# Reviewing a helical minibinder for a Bacillus nucleotidyltransferase domain

The site on this Bacillus polymerase beta nucleotidyltransferase domain-containing protein posed a problem of mixed chemistry. A target helix displayed Trp57, Trp59, Phe60 and Met63 among acidic Glu54 and Glu64, with Asp67 in the adjoining loop. A binder had to cover greasy side chains while accommodating negative charge beside them.

Target sequence: MQKHEKELRYIQTRLLNTPFVKVAYIFGSHARKEATSSSDYDIAIETTHISVGEFQWLWFQLMEELDGTGKVDAVHLNTLSNSELKRHILREGKLFAQRI

Starting 79-residue minibinder: MSEEEEERRLRREYRDIKRRLQEIIEEMEREGETEEFRRRLRRLYEENREKLERIARRSRHLRRRAEGLLRLMERLVSQ

Computed backbone of the complex, before any changes:
Amino acid sequence: MQKHEKELRYIQTRLLNTPFVKVAYIFGSHARKEATSSSDYDIAIETTHISVGEFQWLWFQLMEELDGTGKVDAVHLNTLSNSELKRHILREGKLFAQRI
Amino acid sequence: MSEEEEERRLRREYRDIKRRLQEIIEEMEREGETEEFRRRLRRLYEENREKLERIARRSRHLRRRAEGLLRLMERLVSQ
Repeated sequence: MQKHEKELRYIQTRLLNTPFVKVAYIFGSHARKEATSSSDYDIAIETTHISVGEFQWLWFQLMEELDGTGKVDAVHLNTLSNSELKRHILREGKLFAQRI
Repeated sequence: MSEEEEERRLRREYRDIKRRLQEIIEEMEREGETEEFRRRLRRLYEENREKLERIARRSRHLRRRAEGLLRLMERLVSQ
């Protein structure tokens, strides 16, 4: 993780201190295959039961704190409908944060 | 109007939109998603889309934040 190392460490710390976060994986955004995506990394986050809206609010606040550039973005694993991407994340993703 | 006064006004406008969105999200989490809350979300977005675009254009300090808030609202409304 040479690129965006400070940003990634900040995100990791924040996730570890967020009670509804269960586990997060980091993966290259190439797997998303989205024409409009400009991120270099995505963080796949599994949570307890929260809405997609609450998840998106969390991520927005985090990016606001960082003045984020969009080079690191997030995916909510709990509500991800793309099963091929989910399988890829679980196979190729690297453990980024885990709460007990 | 001075640049400092405009920047303060733009910051107040941004914070107000953000606070109103936060209030809707918090109420939805307490009471559940209903069609009424989806309408409030869409209405907030429609009333403030151009304002956020203007903030992003006029303030280099708020540009990413205004664009991010706009993107968030677009995602929430499209659900």

All structures and binding changes here were computed predictions, not observations. Each trial modified the working design, the best up to that point, and was compared with it. Substitutions always refer to the binder.

## Target Glu64 and the adjoining loop

Trial 1 combined Tyr14→Met, Lys18→Arg and Arg64→Gln. Tyr14 had hydrogen-bonded to target Glu64, Lys18 had paired with that acid while lying against Trp57 and Phe60, and Arg64 had formed a salt bridge to target Asp67. The variant was expected to bind far more weakly than the working design. No reliable complex emerged, and although lost polar bonds were a plausible cause, no substitution could be singled out.

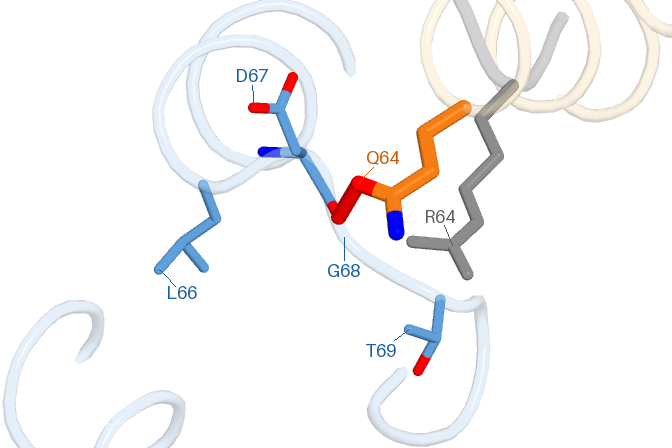
Binder Arg64→Gln near target Leu66, Asp67, Gly68 and Thr69, with the old side chain gray, the new one orange and target residues blue. Here and below, any dashes link polar atoms that lie close in one sampled model; only those that persist from model to model count as bonds in the text.

Trial 2 joined Arg64→Gln with Gly68→Phe and Leu69→Phe. Arg64 had met target Asp67 and Thr69, Gly68 had grazed target Phe60, and Leu69 had rested on it. Judged against the working design, the set conferred greatly diminished predicted binding. Its placement was uncertain; aromatic crowding or the lost charge may have been responsible.

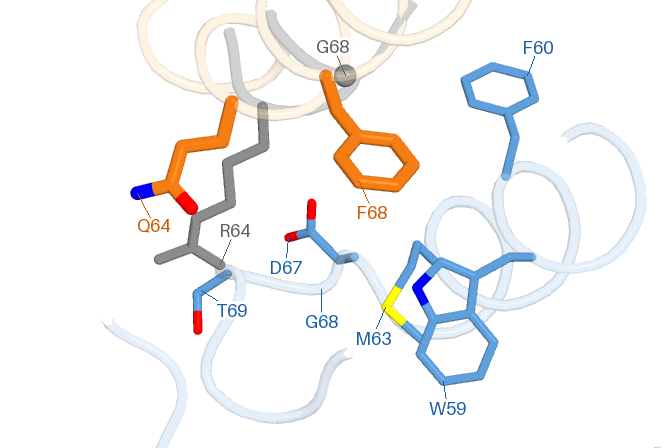
Binder Arg64→Gln and Gly68→Phe near target Trp59, Phe60, Met63 and Asp67.

Trial 3 tested Tyr14→Ile alone, at the residue that had packed against and hydrogen-bonded to target Glu64. It made the design a far poorer binder in the model, with no dependable pose. Isoleucine lacks tyrosine's reach and hydroxyl, as did the earlier methionine, so the polar ring probably mattered.

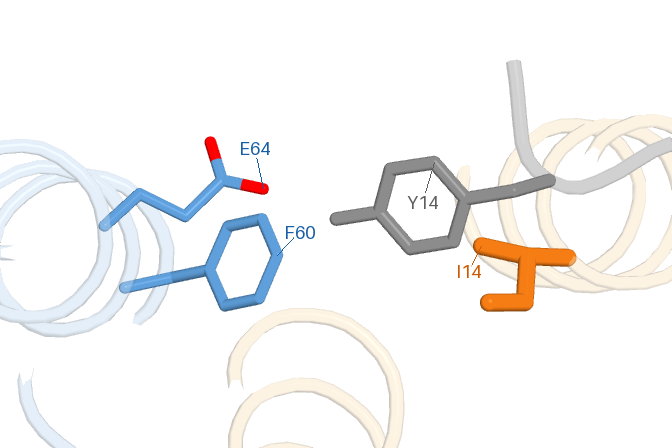
Binder Tyr14→Ile beside target Phe60 and Glu64.

Trial 4 introduced Lys18→Ala, where lysine had spanned target Trp57, Phe60 and Glu64. Predicted binding was severely weakened, and the binder could not be placed with confidence. Lysine apparently suited this boundary, its carbon chain covering the rings and its amine meeting the acid. Alanine could do neither.

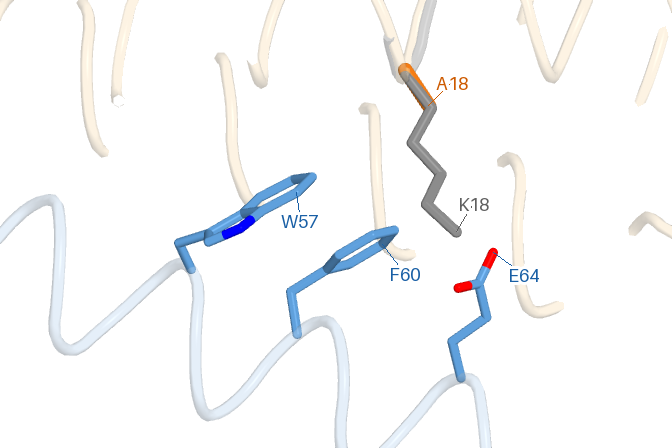
Binder Lys18→Ala, laid onto the earlier design's pose, with target Trp57, Phe60 and Glu64.

## Binder helix 3 and the Phe60 face

Trial 5 made Leu76→Ile, at a leucine that had only brushed target Gly53 and Gln56. The prediction was a setback. Isoleucine packed against Gly53, but binder Tyr14 lost its packing on target Glu64, and binder Gln79 its hydrogen bond to Gln56. Branching nearer the backbone may have nudged the binder out of position.

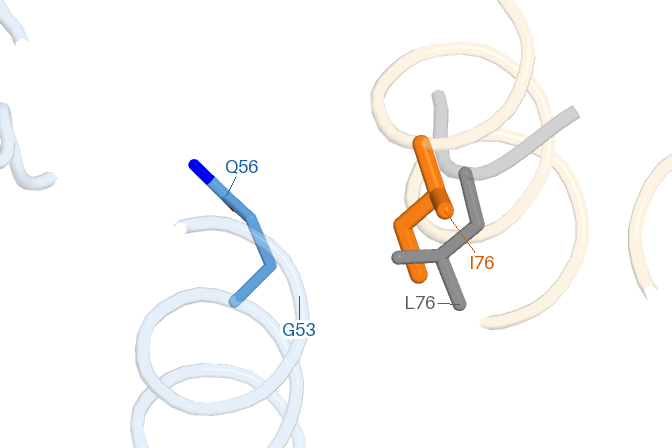
Binder Leu76→Ile beside target Gly53 and Gln56.

Trial 6 combined Arg65→Leu, Leu69→Val and Arg75→Gln. The original residues had lain against target Glu64, against Phe60 and just within reach of Gln56, respectively. The variant was modelled as strongly affinity-lowering and gave no trustworthy complex. Shorter side chains and less positive charge might both have contributed.

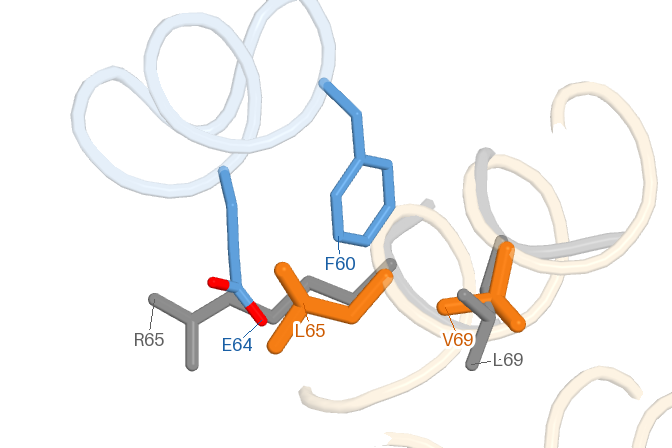
Binder Arg65→Leu and Leu69→Val, laid onto the earlier design's pose, with target Phe60 and Glu64.

Trial 7 made Gly68→Leu, where glycine had scarcely reached target Phe60. The variant was expected to bind more tightly and became the working design. Leucine packed against target Phe60 and Met63, probably filling a hydrophobic gap while also favoring the helix. Phenylalanine here had fared badly in trial 2, but alongside other substitutions, so any size limit remained unproven.

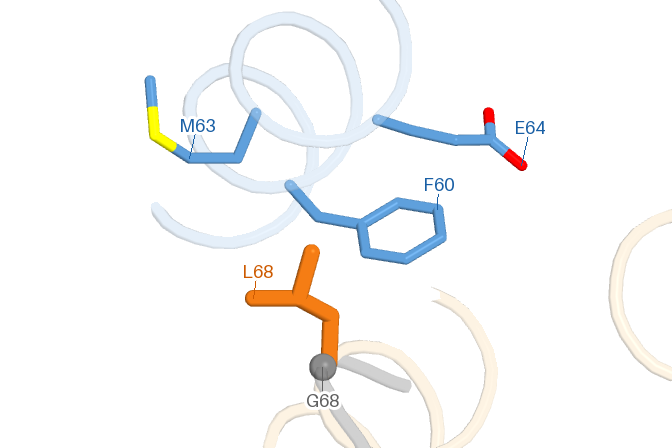
Binder Gly68→Leu beside target Phe60, Met63 and Glu64.

Trial 8 paired Leu68→Pro with Gln79→His. Leu68 had covered target Phe60 and Met63, and Gln79 had touched Val52. Against the working design, the pair conferred diminished predicted binding. Proline kept only Phe60, histidine found no lasting partner, and binder Arg65 left target Glu64. Contacts gained elsewhere, including a restored salt bridge from binder Arg64 to target Asp67, did not compensate. Lost packing and proline's strain on the helix were likely contributors.

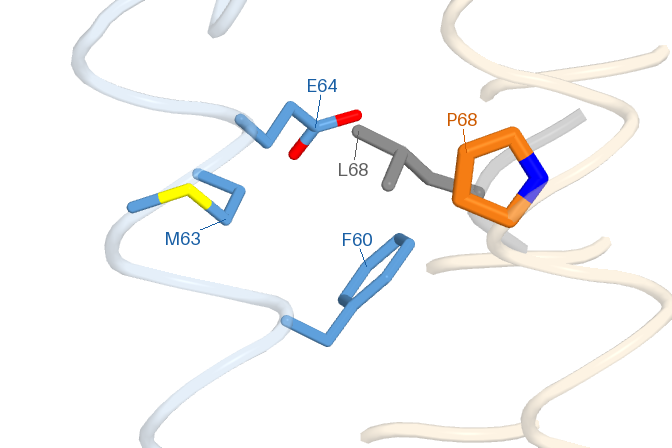
Binder Leu68→Pro beside target Phe60, Met63 and Glu64.

Trial 9 tested Leu72→Ile, at a leucine nestled among target Gln56, Trp57 and Phe60. It made a poorer predicted binder than the working design. Isoleucine retained only Phe60, while binder Tyr14 and Lys18 lost packing on target Glu64 and Trp57, respectively. Since these side chains are isomers, shape seemed to matter beyond hydrophobicity.

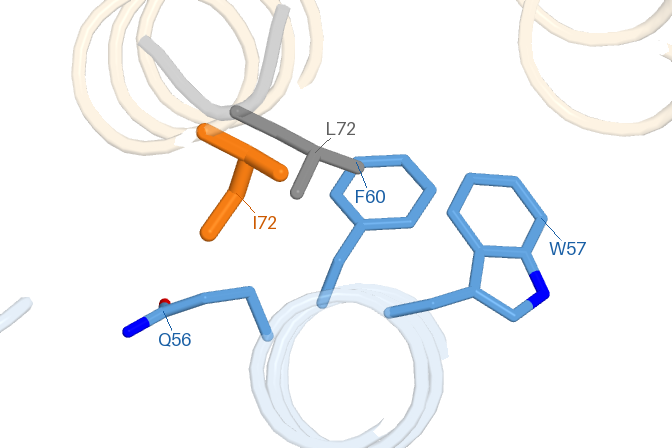
Binder Leu72→Ile among target Gln56, Trp57 and Phe60.

## Target Trp57 and the margins of the site

Trial 10 introduced Gln22→Val, Glu29→His and Arg75→Asn. Gln22 had rested on target Trp57, Glu29 had pressed against the similarly charged Glu54, and Arg75 had skimmed Gln56. Predicted binding was greatly weakened. The binder shifted, with valine still on Trp57, histidine just reaching it, and asparagine against target Val52 and Gln56. Binder Lys18 and Leu21 both left Trp57, which probably outweighed any relief of charge repulsion.

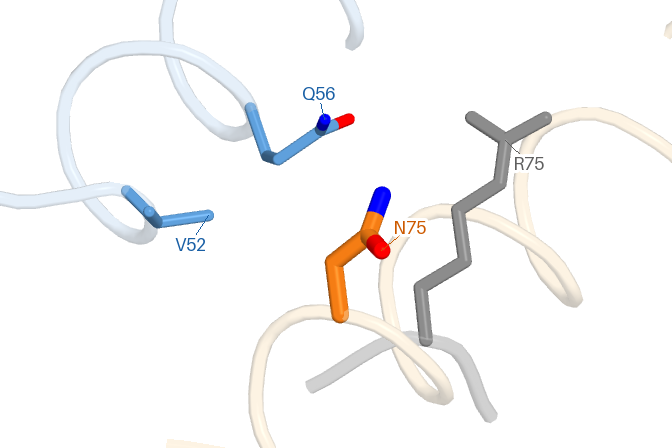
Binder Arg75→Asn beside target Val52 and Gln56.

Trial 11 made Lys51→Met in helix 2, where lysine had no persistent target contact. The prediction was a neutral change, and the working design was retained. Methionine had no steady partner either, as expected away from the interface.

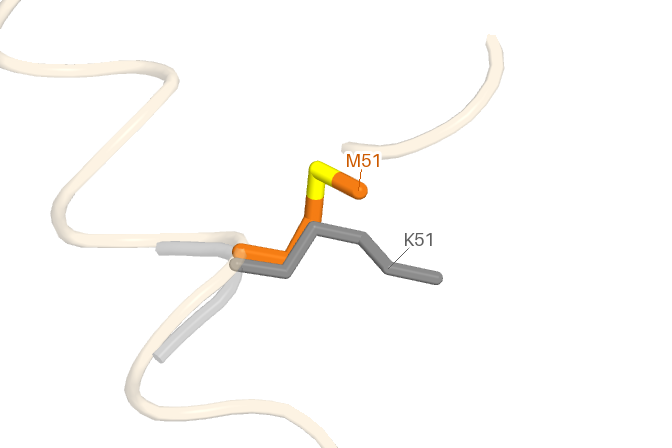
Binder Lys51→Met, with no target residue close enough to be drawn.

Trial 12 combined Gln22→Met, Leu69→Asp and Leu72→Phe. Gln22 had contacted target Trp57, Leu69 had contacted Phe60, and Leu72 had met both rings and Gln56. The set was modelled as strongly affinity-lowering, without a credible pose. Burying an acid against Phe60 would be costly, and phenylalanine may have fitted poorly, but these effects were not separated.

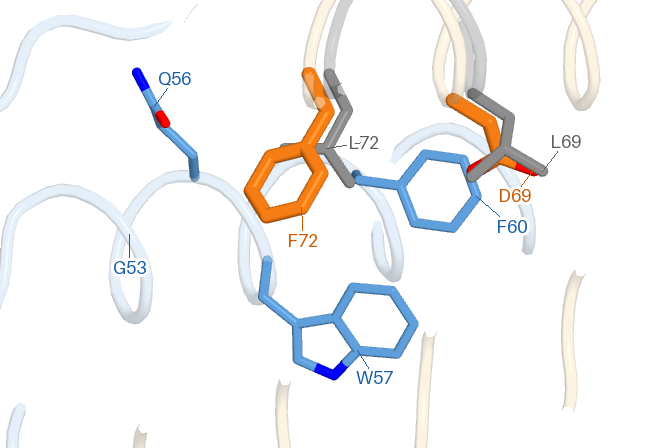
Binder Leu72→Phe and Leu69→Asp, laid onto the earlier design's pose, with target Gly53, Gln56, Trp57 and Phe60.

Trial 13 paired Gln22→Arg with Glu29→Ala, at the residues facing target Trp57 and Glu54. The variant was expected to bind more tightly, and both substitutions entered the working design. Arginine lay against Trp57, alanine against Glu54, and binder Ile25 gained packing on target Gly53 and Glu54. Arginine can stack favorably on tryptophan, and alanine removed a repelling charge without histidine's bulk. Either could have explained the gain.

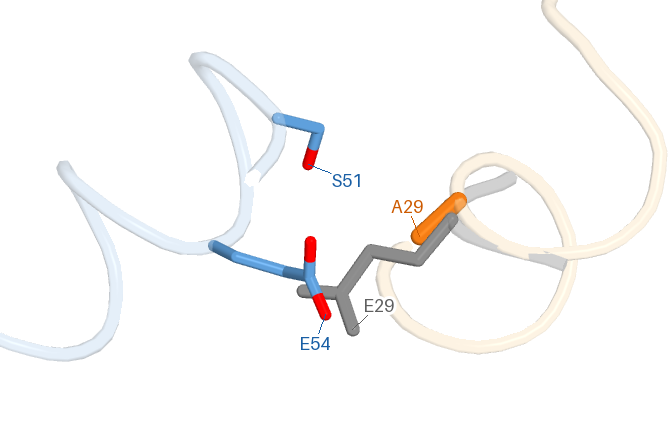
Binder Glu29→Ala near target Ser51 and Glu54, with the old binder laid onto the new pose.

Trial 14 combined Glu35→Pro, Arg71→Thr and Met73→Phe, at positions that had all lacked steady target contacts. Judged against the working design, they conferred improved predicted binding and were carried forward together. Threonine packed on target Trp59, and binder Gln79 regained contact with Val52. Pro35 and Phe73 stayed off the interface. Covering Trp59 may have helped, though changes within the binder's fold could also have contributed.

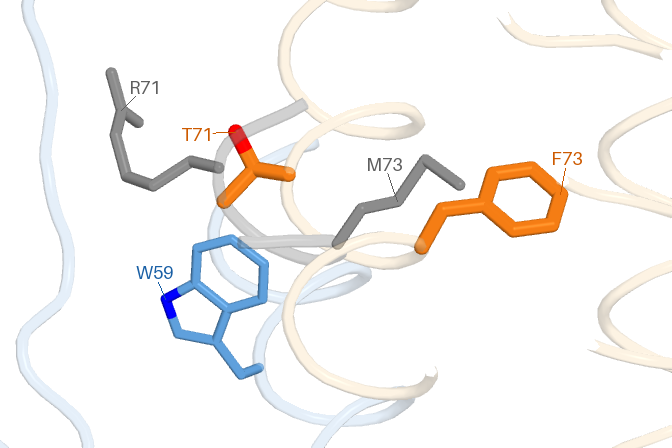
Binder Arg71→Thr and Met73→Phe, with target Trp59.

Trial 15 tested Ile25→Arg, where isoleucine had packed on target Gly53 and Trp57. It made a far poorer predicted binder than the working design. Arginine kept Trp57 but lost Gly53, while binder Lys18 left Trp57 and Ala29 left Glu54. Despite the nearby acid, this spot seemed to need a compact hydrophobic side chain.

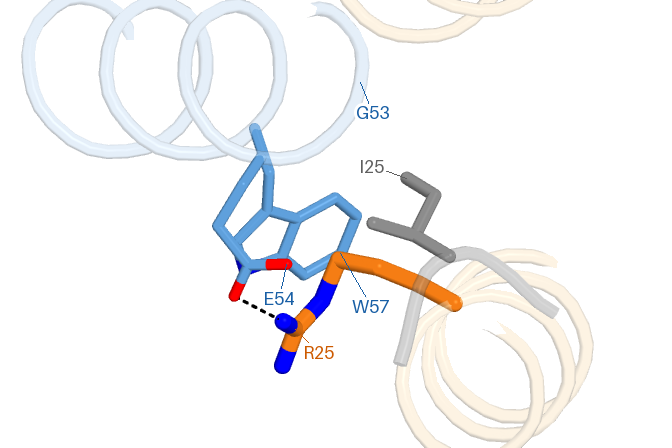
Binder Ile25→Arg near target Gly53, Glu54 and Trp57.

Trial 16 introduced Arg22→Tyr and Arg75→Gln. Arg22 had lain on target Trp57, and Arg75 had by then come to hydrogen-bond to Gln56 and pack on Trp59. Predicted binding was greatly weakened. The binder moved, with tyrosine hydrogen-bonding to Gln56 and glutamine grazing target Thr79, Leu80 and Ser81. Binder Thr71 left Trp59, and Arg64 lost contacts with the target loop. One or both arginines had probably helped hold the orientation.

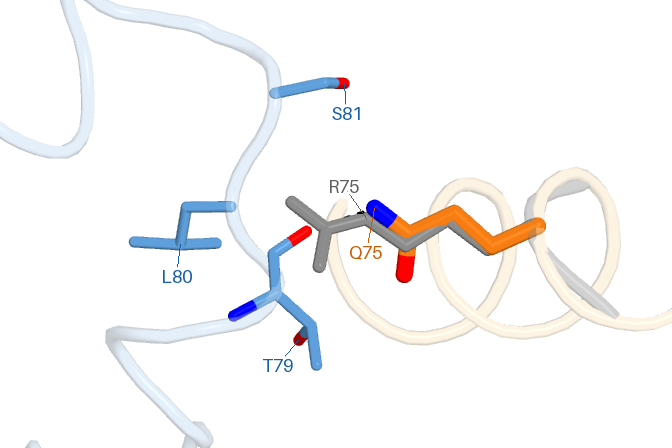
Binder Arg75→Gln near target Thr79, Leu80 and Ser81, with the old binder laid onto the new pose.

## What the target wants from a binder

The best design came from trial 14 and carried Gln22→Arg, Glu29→Ala, Glu35→Pro, Gly68→Leu, Arg71→Thr and Met73→Phe. It was predicted to bind far better than the start, through a confidently modelled interface.

Final sequence: MSEEEEERRLRREYRDIKRRLREIIEEMAREGETPEFRRRLRRLYEENREKLERIARRSRHLRRRAELLLTLFERLVSQ

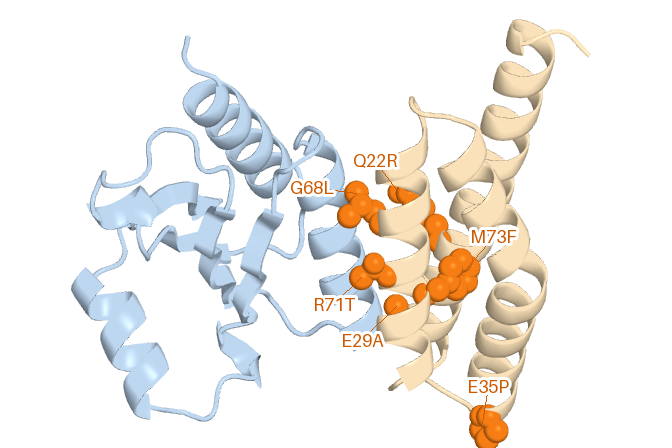
The final complex, with the target pale blue, the binder pale orange and side chains that differ from the start as orange spheres.

The predictions favored closely fitted aliphatic side chains over the target's aromatic center: binder Leu21 and Ile25 on Trp57, Leu68 on Phe60 and Met63, Leu69 on Phe60, and Leu72 between both rings. Leu76 and Gln79 extended the contact to target Gln56 and Val52, and Thr71 reached Trp59.

Around that center they favored long, positively charged residues, with binder Lys18 best supported, bridging the rings and target Glu64. Binder Arg22 lay on Trp57, Arg75 joined Gln56 and Trp59, and Arg64 hydrogen-bonded to the backbone of target Met63, Leu66, Gly68 and Gly70, though none of these arginines was tested alone. Tyr14 seemed worth keeping, even though it was not among the final contacts.

The predictions disfavored isoleucine at binder positions 14, 72 and 76, alanine at 18 and arginine at 25. Evidence from combined substitutions also argued, less firmly, against proline at 68, an acid at 69, and an acid at 29, where a small neutral residue appeared to suit target Glu54.